# Nanobody substitutions against a bacterial Smr/MutS family protein

Target, a bacterial Smr/MutS family protein: MDDYFDDPVPIEINGILDLHHFSPKDVKHLIGDYINECRKAGIYELRIIHGKGTGALRRTVHSLLNKSSKVRSFHLADETRGSWGATIVNLKR

Starting nanobody, numbered sequentially along the chain: QVQLVESGGGLVQPGGSLRLSCAASGITFFISYMGWYRQAPGKQRELVARSFLSDNTKYADSVKGRFTISRDNDKSTVYLQMNSLKPEDTAVYYCNIQRILRGSGGPYESWGQGTQVTVSS

The predicted pose of the binder on its target:
Amino acid sequence: MDDYFDDPVPIEINGILDLHHFSPKDVKHLIGDYINECRKAGIYELRIIHGKGTGALRRTVHSLLNKSSKVRSFHLADETRGSWGATIVNLKR
Amino acid sequence: QVQLVESGGGLVQPGGSLRLSCAASGITFFISYMGWYRQAPGKQRELVARSFLSDNTKYADSVKGRFTISRDNDKSTVYLQMNSLKPEDTAVYYCNIQRILRGSGGPYESWGQGTQVTVSS
């Protein structure tokens, strides 16, 4: 268990959420909060970076997006947009 | 508007226990640092415990092993379980939230009004 952490590091509401250094058990709330803040800011296209790995985090992210009432559609990014280590999300307006 | 309401303070004998609660409203606060600070008369306010996400916690050395911070994200509430209380733990305890999602405007740090904890025989 890490008994300390650095000073707060801001996360910009710019449509890009990098999950690489977050625990998998935090992913649900991270994605939820981020989607809500993006919609408040008028941002409806997101890039969620989950990495390639074994695919476990990707599958978790996709499951959450399928269940979200605020998501219109999503798809894996192609090679020109950061490869399949990321998912592009289109939010409902 | 973020509002923080502390409760659970009081008078307790040395060796006793108290549980502080801080209910937050006006924010979903999972992506926030949530913490407890304390200030004894004539002293500077000091960090007691701080939590970020599910596994990231920090404690002042003077309370490690005796105090435990925890969160209930569904209730937007953070707790401080205080065991084995000592007279030197006597202070006003303040809840603190520091938002890290930047783009919504408004204050990024919020404090409660504080709750008194007094440890005396």

The structures here are computed models, so every effect on binding is a prediction rather than a measurement.

## 1. I31V+Q98R

I31V+Q98R is predicted to bind about as well as the starting design, our baseline. In CDR1, valine keeps isoleucine's contacts with L30 and D33 on a target helix but loses the backbone hydrogen bond to D33. In CDR3, Q98 lies against target P8, whereas arginine only grazes D6 and P8. Neither substitution is kept.

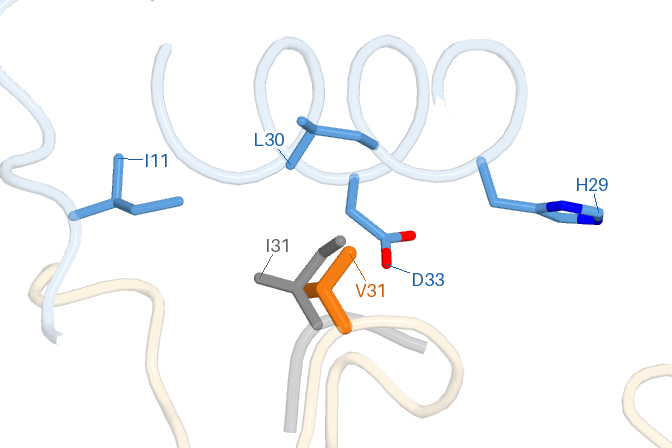
I31V near target I11, H29, L30 and D33, with the old side chain in gray, the new one in orange and target residues in blue. In every panel, a dashed line is a polar contact in that particular model; the discussion ignores those that don't recur across predictions.

## 2. L101E

For binding to the target, L101E is predicted to be harmful. This CDR3 leucine sits between the target's loop residues I11 and I13 and its helical D33 and E37. The mutant cannot be placed reliably, but a carboxylate between hydrophobic and acidic neighbors would plausibly suffer both desolvation and repulsion.

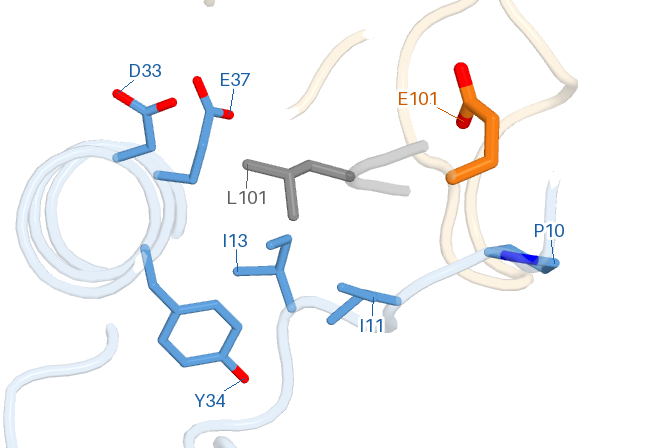
L101E laid onto the earlier design's pose, beside target P10, I11, I13, D33, Y34 and E37.

## 3. I31Y+D55S

The I31Y+D55S mutant comes out at predicted parity with the baseline. Tyrosine keeps target L30 and trades D33 for F22, while serine in CDR2 gives up the salt bridge to target K25. Either that bridge is worth little or the new aromatic contact offsets it. The baseline stands.

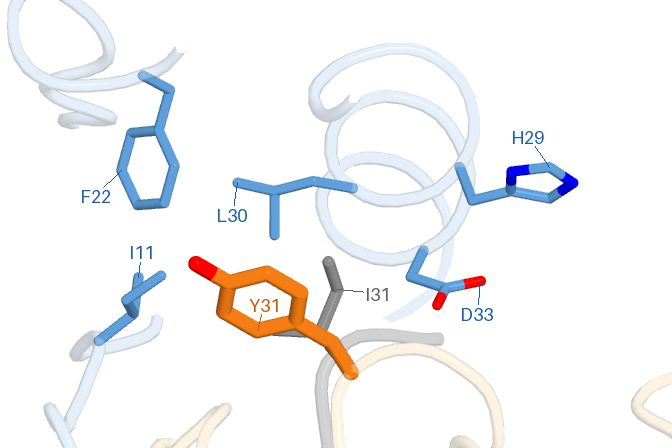
I31Y with target I11, F22, H29, L30 and D33.

## 4. I31G+Q98E

Incorporating I31G+Q98E is expected to leave affinity about where it is. Glycine loses target L30 and only brushes D33, while glutamate meets target P8 as glutamine did. Hydrophobic bulk at binder position 31 seems dispensable, but with no gain we keep neither substitution.

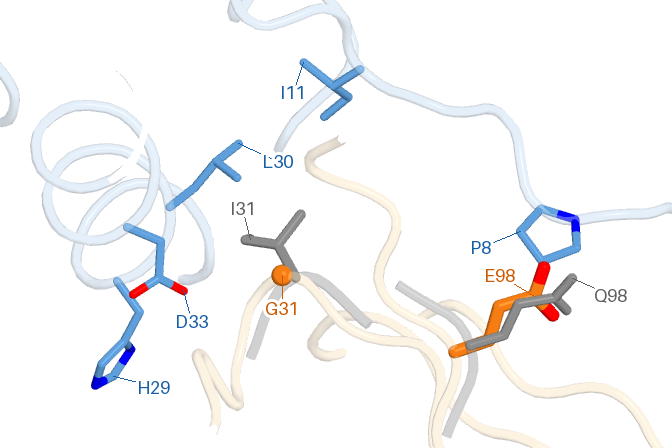
I31G+Q98E with target P8, I11, H29, L30 and D33.

## 5. S54R+G103E

S54R+G103E is predicted to bind more loosely than the baseline. S54 in CDR2 hydrogen-bonds to target D26 through both backbone and side chain, and G103 in CDR3 just reaches target I13. The mutant has no trustworthy placement. Arginine may disrupt the close fit at D26, or glutamate may be unwelcome near an acidic surface; we cannot separate the two.

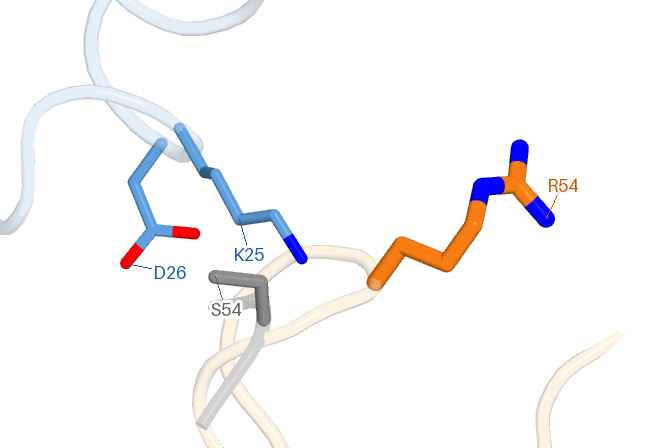
S54R beside target K25 and D26.

## 6. I31T+R50S

I31T+R50S is predicted to benefit binding. Threonine retains target L30 and D33, and now hydrogen-bonds to D33 through its side chain, where isoleucine used its backbone. R50 in CDR2 only skimmed target F5, D6 and P8, and serine makes no consistent contact.

Elsewhere, binder F52 gains target P8, D55 hydrogen-bonds to S23, and L101 reaches Y34. The hydroxyl may suit the aspartate, and removing the arginine may let the interface settle, but neither is tested alone. Both enter the baseline.

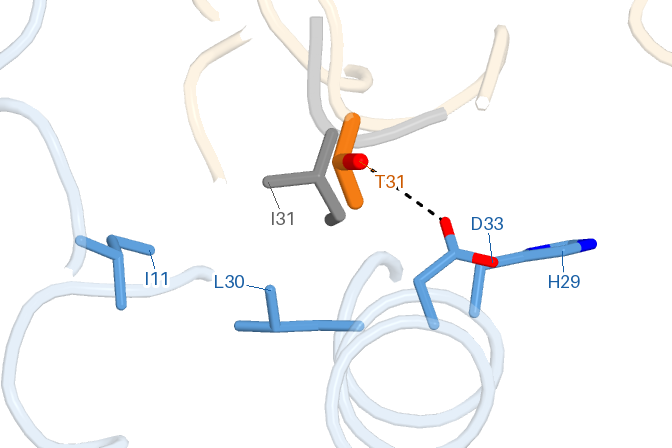
I31T with target I11, H29, L30 and D33.

## 7. Q98E+L101Y

With Q98E+L101Y, the modeled result is a loss relative to the new baseline. Position 98 stays marginal, and tyrosine meets the same target residues as leucine: I11, I13, D33, Y34 and E37. However, binder F52 and I100 both lose target P8. Since Q98E was tolerated in mutant 4, I suspect the tyrosine, though the background differs.

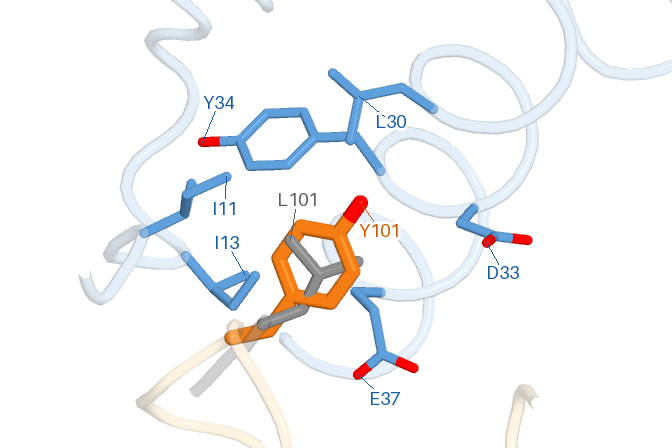
L101Y among target I11, I13, L30, D33, Y34 and E37.

## 8. I100H

Incorporating I100H is expected to reduce affinity. Histidine preserves this CDR3 position's contacts with target P8, P10 and I11, including the main-chain hydrogen bond to I11. Binder T28 gains a hydrogen bond to target E37, but L101 loses I13. A polar ring probably suits this nonpolar stretch less well than isoleucine does.

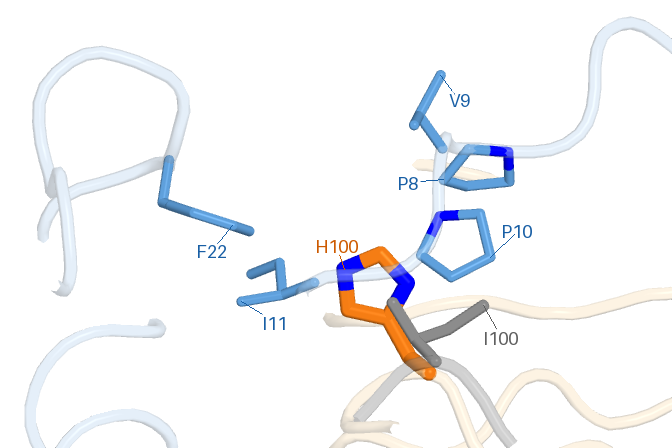
I100H beside target P8, V9, P10, I11 and F22.

## 9. F30I+I100L

F30I+I100L is predicted to bind more tightly than the baseline. In CDR1, isoleucine keeps phenylalanine's contact with target H29 and drops D26. L100 holds the main-chain bond to target I11 but exchanges P8 and P10 for F22. Binder T31 also gains H29, while L101 loses I13.

Leucine's branching may fit the hydrophobic surface better, although the credit could equally belong to F30I. Both are carried forward.

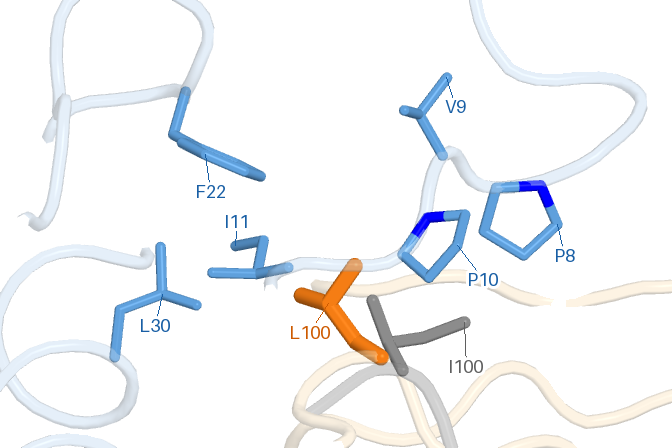
I100L with target P8, V9, P10, I11, F22 and L30.

## 10. L53E+R99K

L53E+R99K is harmful to predicted binding. In CDR2, glutamate gains a hydrogen bond to target H29 but loses leucine's contact with F22 and remains against D26. Binder D55 now also lies close to that aspartate, and S54 loses its backbone bond to it. In CDR3, lysine fails to keep arginine's salt bridge to target E37. Crowded negative charge is a plausible cause, though the lost bridge may contribute.

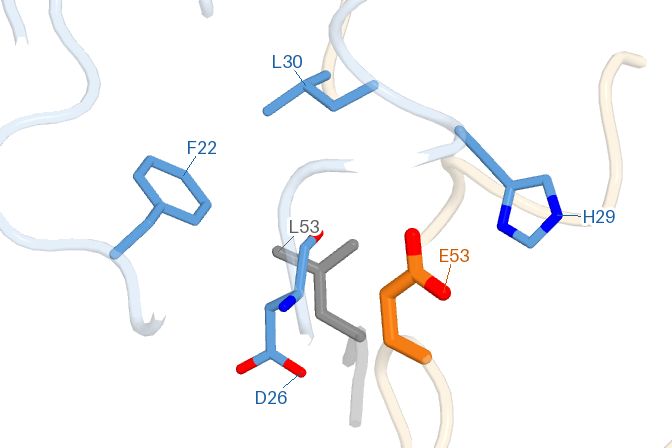
L53E near target F22, D26, H29 and L30.

## 11. T31Y+G103M

For T31Y+G103M, the prediction is a large loss against the baseline, with no dependable bound arrangement. Tyrosine replaces the threonine that touches target H29 and L30 and hydrogen-bonds to D33, while methionine adds bulk near target I13. Y31 was tolerated in mutant 3, so suspicion falls on losing G103, although the threonine may matter too.

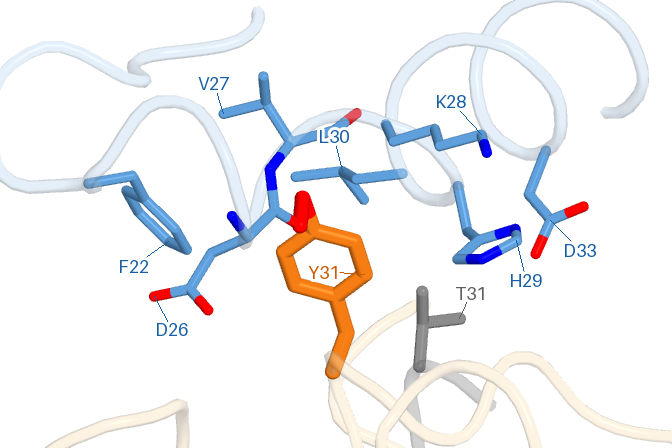
T31Y with target F22, D26, V27, K28, H29, L30 and D33.

## 12. D55E

D55E is not expected to alter affinity appreciably. The longer acid keeps the salt bridge to target K25 but loses the hydrogen bond to S23, and binder L100 slips off target F22. This position appears forgiving, and aspartate stays.

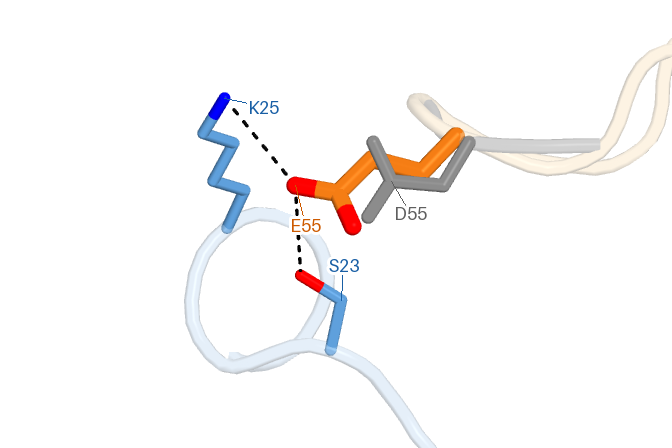
D55E beside target S23 and K25.

## 13. F52M+G103V

F52M+G103V is predicted to bind far more loosely than the baseline. The CDR2 phenylalanine rests against target P8, a favorable ring-to-ring pairing that methionine does not replace. V103 reaches target E37, binder R99 loses its salt bridge there, and R102 gains one to target E12.

Every mutant so far that replaces G103 fares worse, so CDR3 may need glycine's flexibility. Each also carries another substitution, which leaves this an inference.

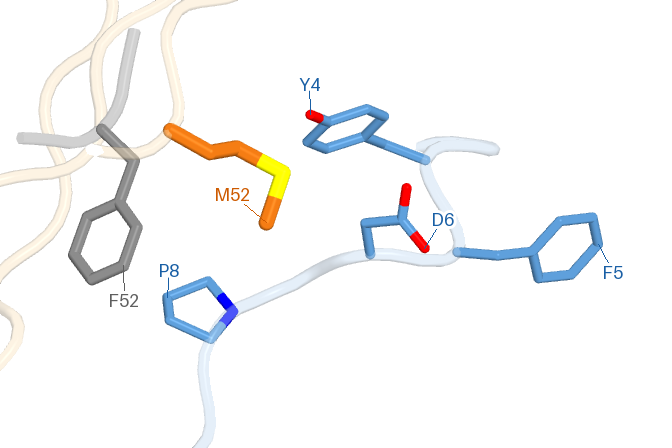
F52M near target Y4, F5, D6 and P8.

## 14. L100I+L101Y

L100I+L101Y is predicted to harm binding. Isoleucine keeps the main-chain bond to target I11 but loses F22. Tyrosine adds target I13 and E37 to leucine's I11, D33 and Y34, and binder R102 gains a main-chain bond to I13. These added contacts do not explain a loss. Reversing I100L may be costly, as may burying the tyrosine hydroxyl.

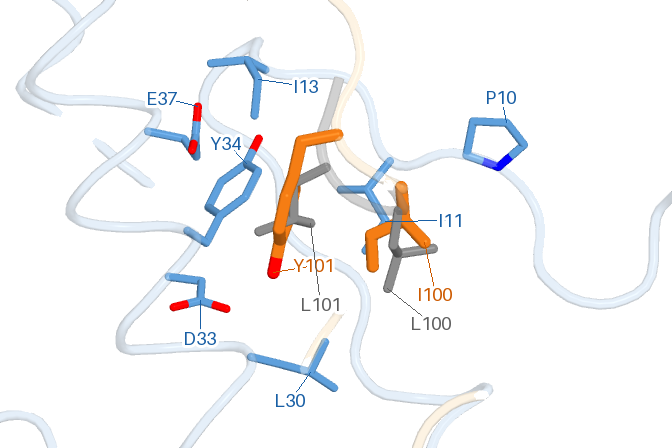
L100I+L101Y with target P10, I11, I13, L30, D33, Y34 and E37.

## 15. L101F

On its own, L101F gives a predicted gain over the baseline. Phenylalanine keeps target I11, D33 and Y34 and adds I13, L30 and E37, spanning loop and helix. Binder R102 gains the main-chain bond to target I13, while R99 loses its salt bridge to E37, apparently an affordable loss.

A nonpolar ring seems to fill this site better than leucine. Tyrosine showed no L30 contact in either of its mutants, perhaps because of its hydroxyl. F101 joins the baseline.

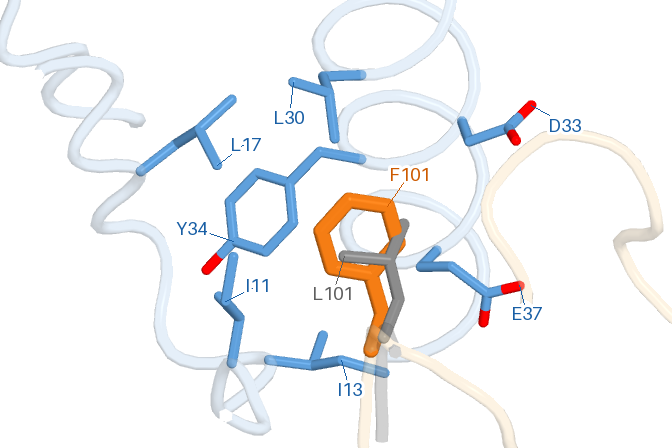
L101F among target I11, I13, L17, L30, D33, Y34 and E37.

## 16. L100R+R102H

Incorporating L100R+R102H is expected to reduce affinity sharply. R100 keeps the main-chain bond to target I11, but its side chain lies along P8, V9 and P10, hydrogen-bonding to the backbone of P8 and V9. H102 retains arginine's contact with P10 and its main-chain bonds to I11 and I13.

The contacts give no clear reason for so large a drop. As with I100H, a polar group may be a poor match here, though R102H could share the blame.

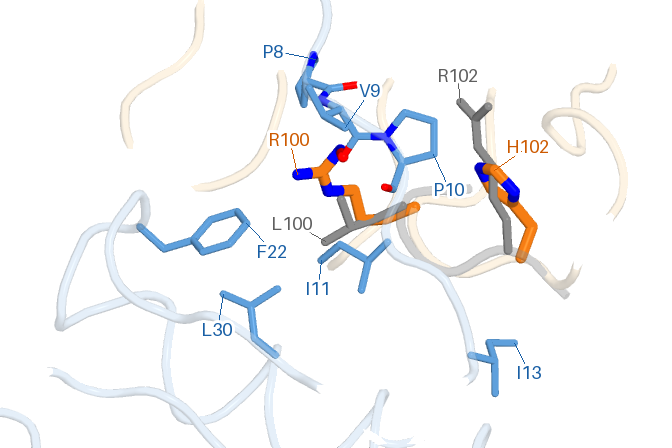
L100R+R102H with target P8, V9, P10, I11, I13, F22 and L30.

## 17. F101G+R102V

F101G+R102V is predicted to bind much more loosely than the baseline. Glycine leaves only glancing contact with target I11 and I13, and V102 loses the main-chain bonds to both. The nanobody shifts, breaking the bond from L100 to target I11 and the salt bridge from D55 to target K25. Removing the ring plausibly unseats CDR3, though valine may contribute.

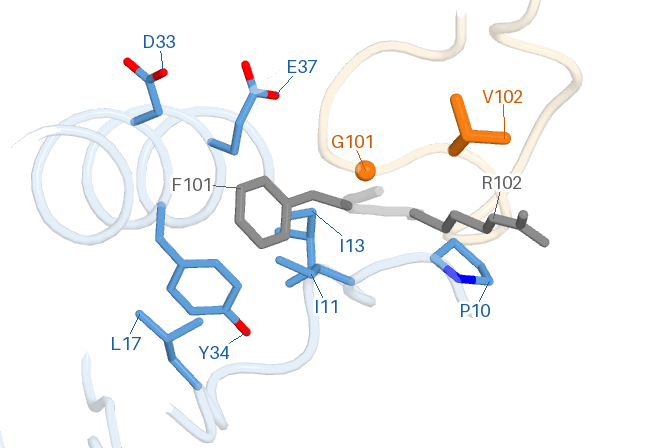
F101G+R102V near target P10, I11, I13, L17, D33, Y34 and E37.

## 18. F101M

F101M is detrimental to modeled binding. Methionine still reaches target I11, L30, D33, Y34 and E37, but it loses I13, and binder R102 loses its main-chain bond to that residue. Hydrophobicity alone seems insufficient; the broad, rigid ring may help hold the two loops together.

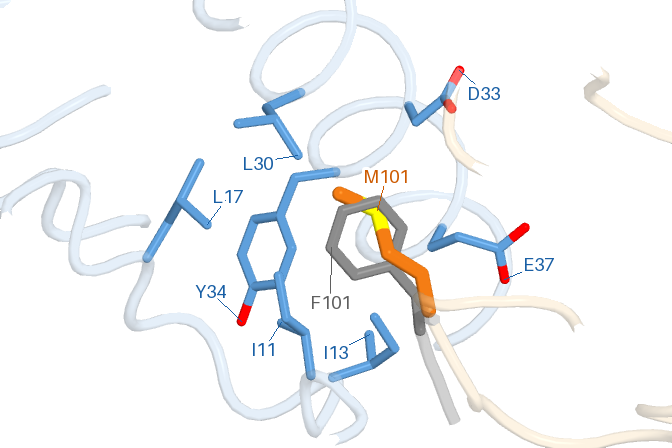
F101M among target I11, I13, L17, L30, D33, Y34 and E37.

## 19. L53M

L53M gives predicted parity with the baseline. Methionine keeps target D26 and L30 and loses F22, so that contact seems dispensable when the side chain remains nonpolar. Leucine stays.

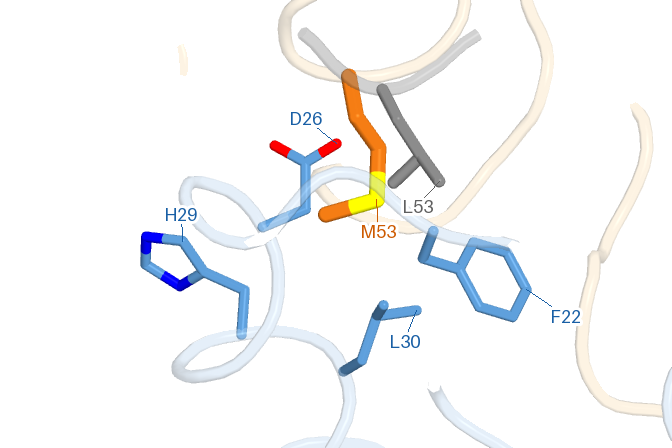
L53M with target F22, D26, H29 and L30.

## What this target wants

The best design is mutant 15, which differs from the start by F30I+I31T+R50S+I100L+L101F. It is predicted to bind far better than the start, although its modeled interface is only moderately confident.

Final nanobody: QVQLVESGGGLVQPGGSLRLSCAASGITFITSYMGWYRQAPGKQRELVASSFLSDNTKYADSVKGRFTISRDNDKSTVYLQMNSLKPEDTAVYYCNIQRLFRGSGGPYESWGQGTQVTVSS

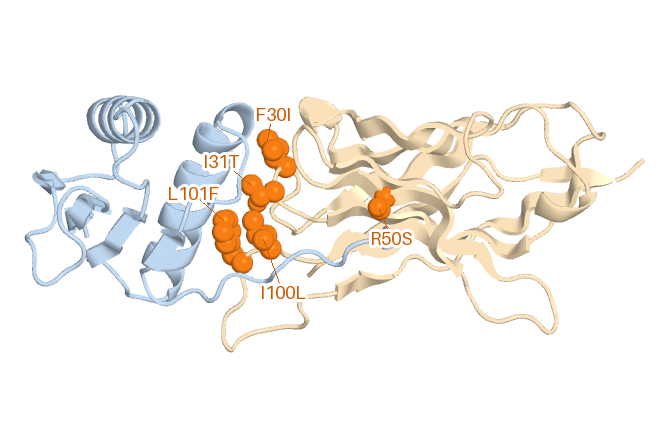
The final complex, with the target in pale blue, the binder in pale orange and side chains that differ from the start as orange spheres.

The predictions favor a CDR3 whose backbone pairs with target I11 and I13 through L100 and R102. Position 100 appears to want an aliphatic side chain. The clearest preference is for phenylalanine at 101, bridging that target loop and the helix bearing L30, D33, Y34 and E37.

Around this core, the favored design has threonine at 31 and serine at 54 hydrogen-bonding to target D33 and D26, phenylalanine at 52 against target P8 and F22, and a nonpolar residue at 53. I30 and S50 belong to improving pairs, but their individual value is unresolved. Either acid serves at 55, opposite target K25.

The predictions argue against glutamate or methionine at 101 and histidine at 100. With less certainty, because the substitutions came in pairs, they also disfavor tyrosine or glycine at 101, arginine at 100, an acid at 53 beside target D26, and replacing G103.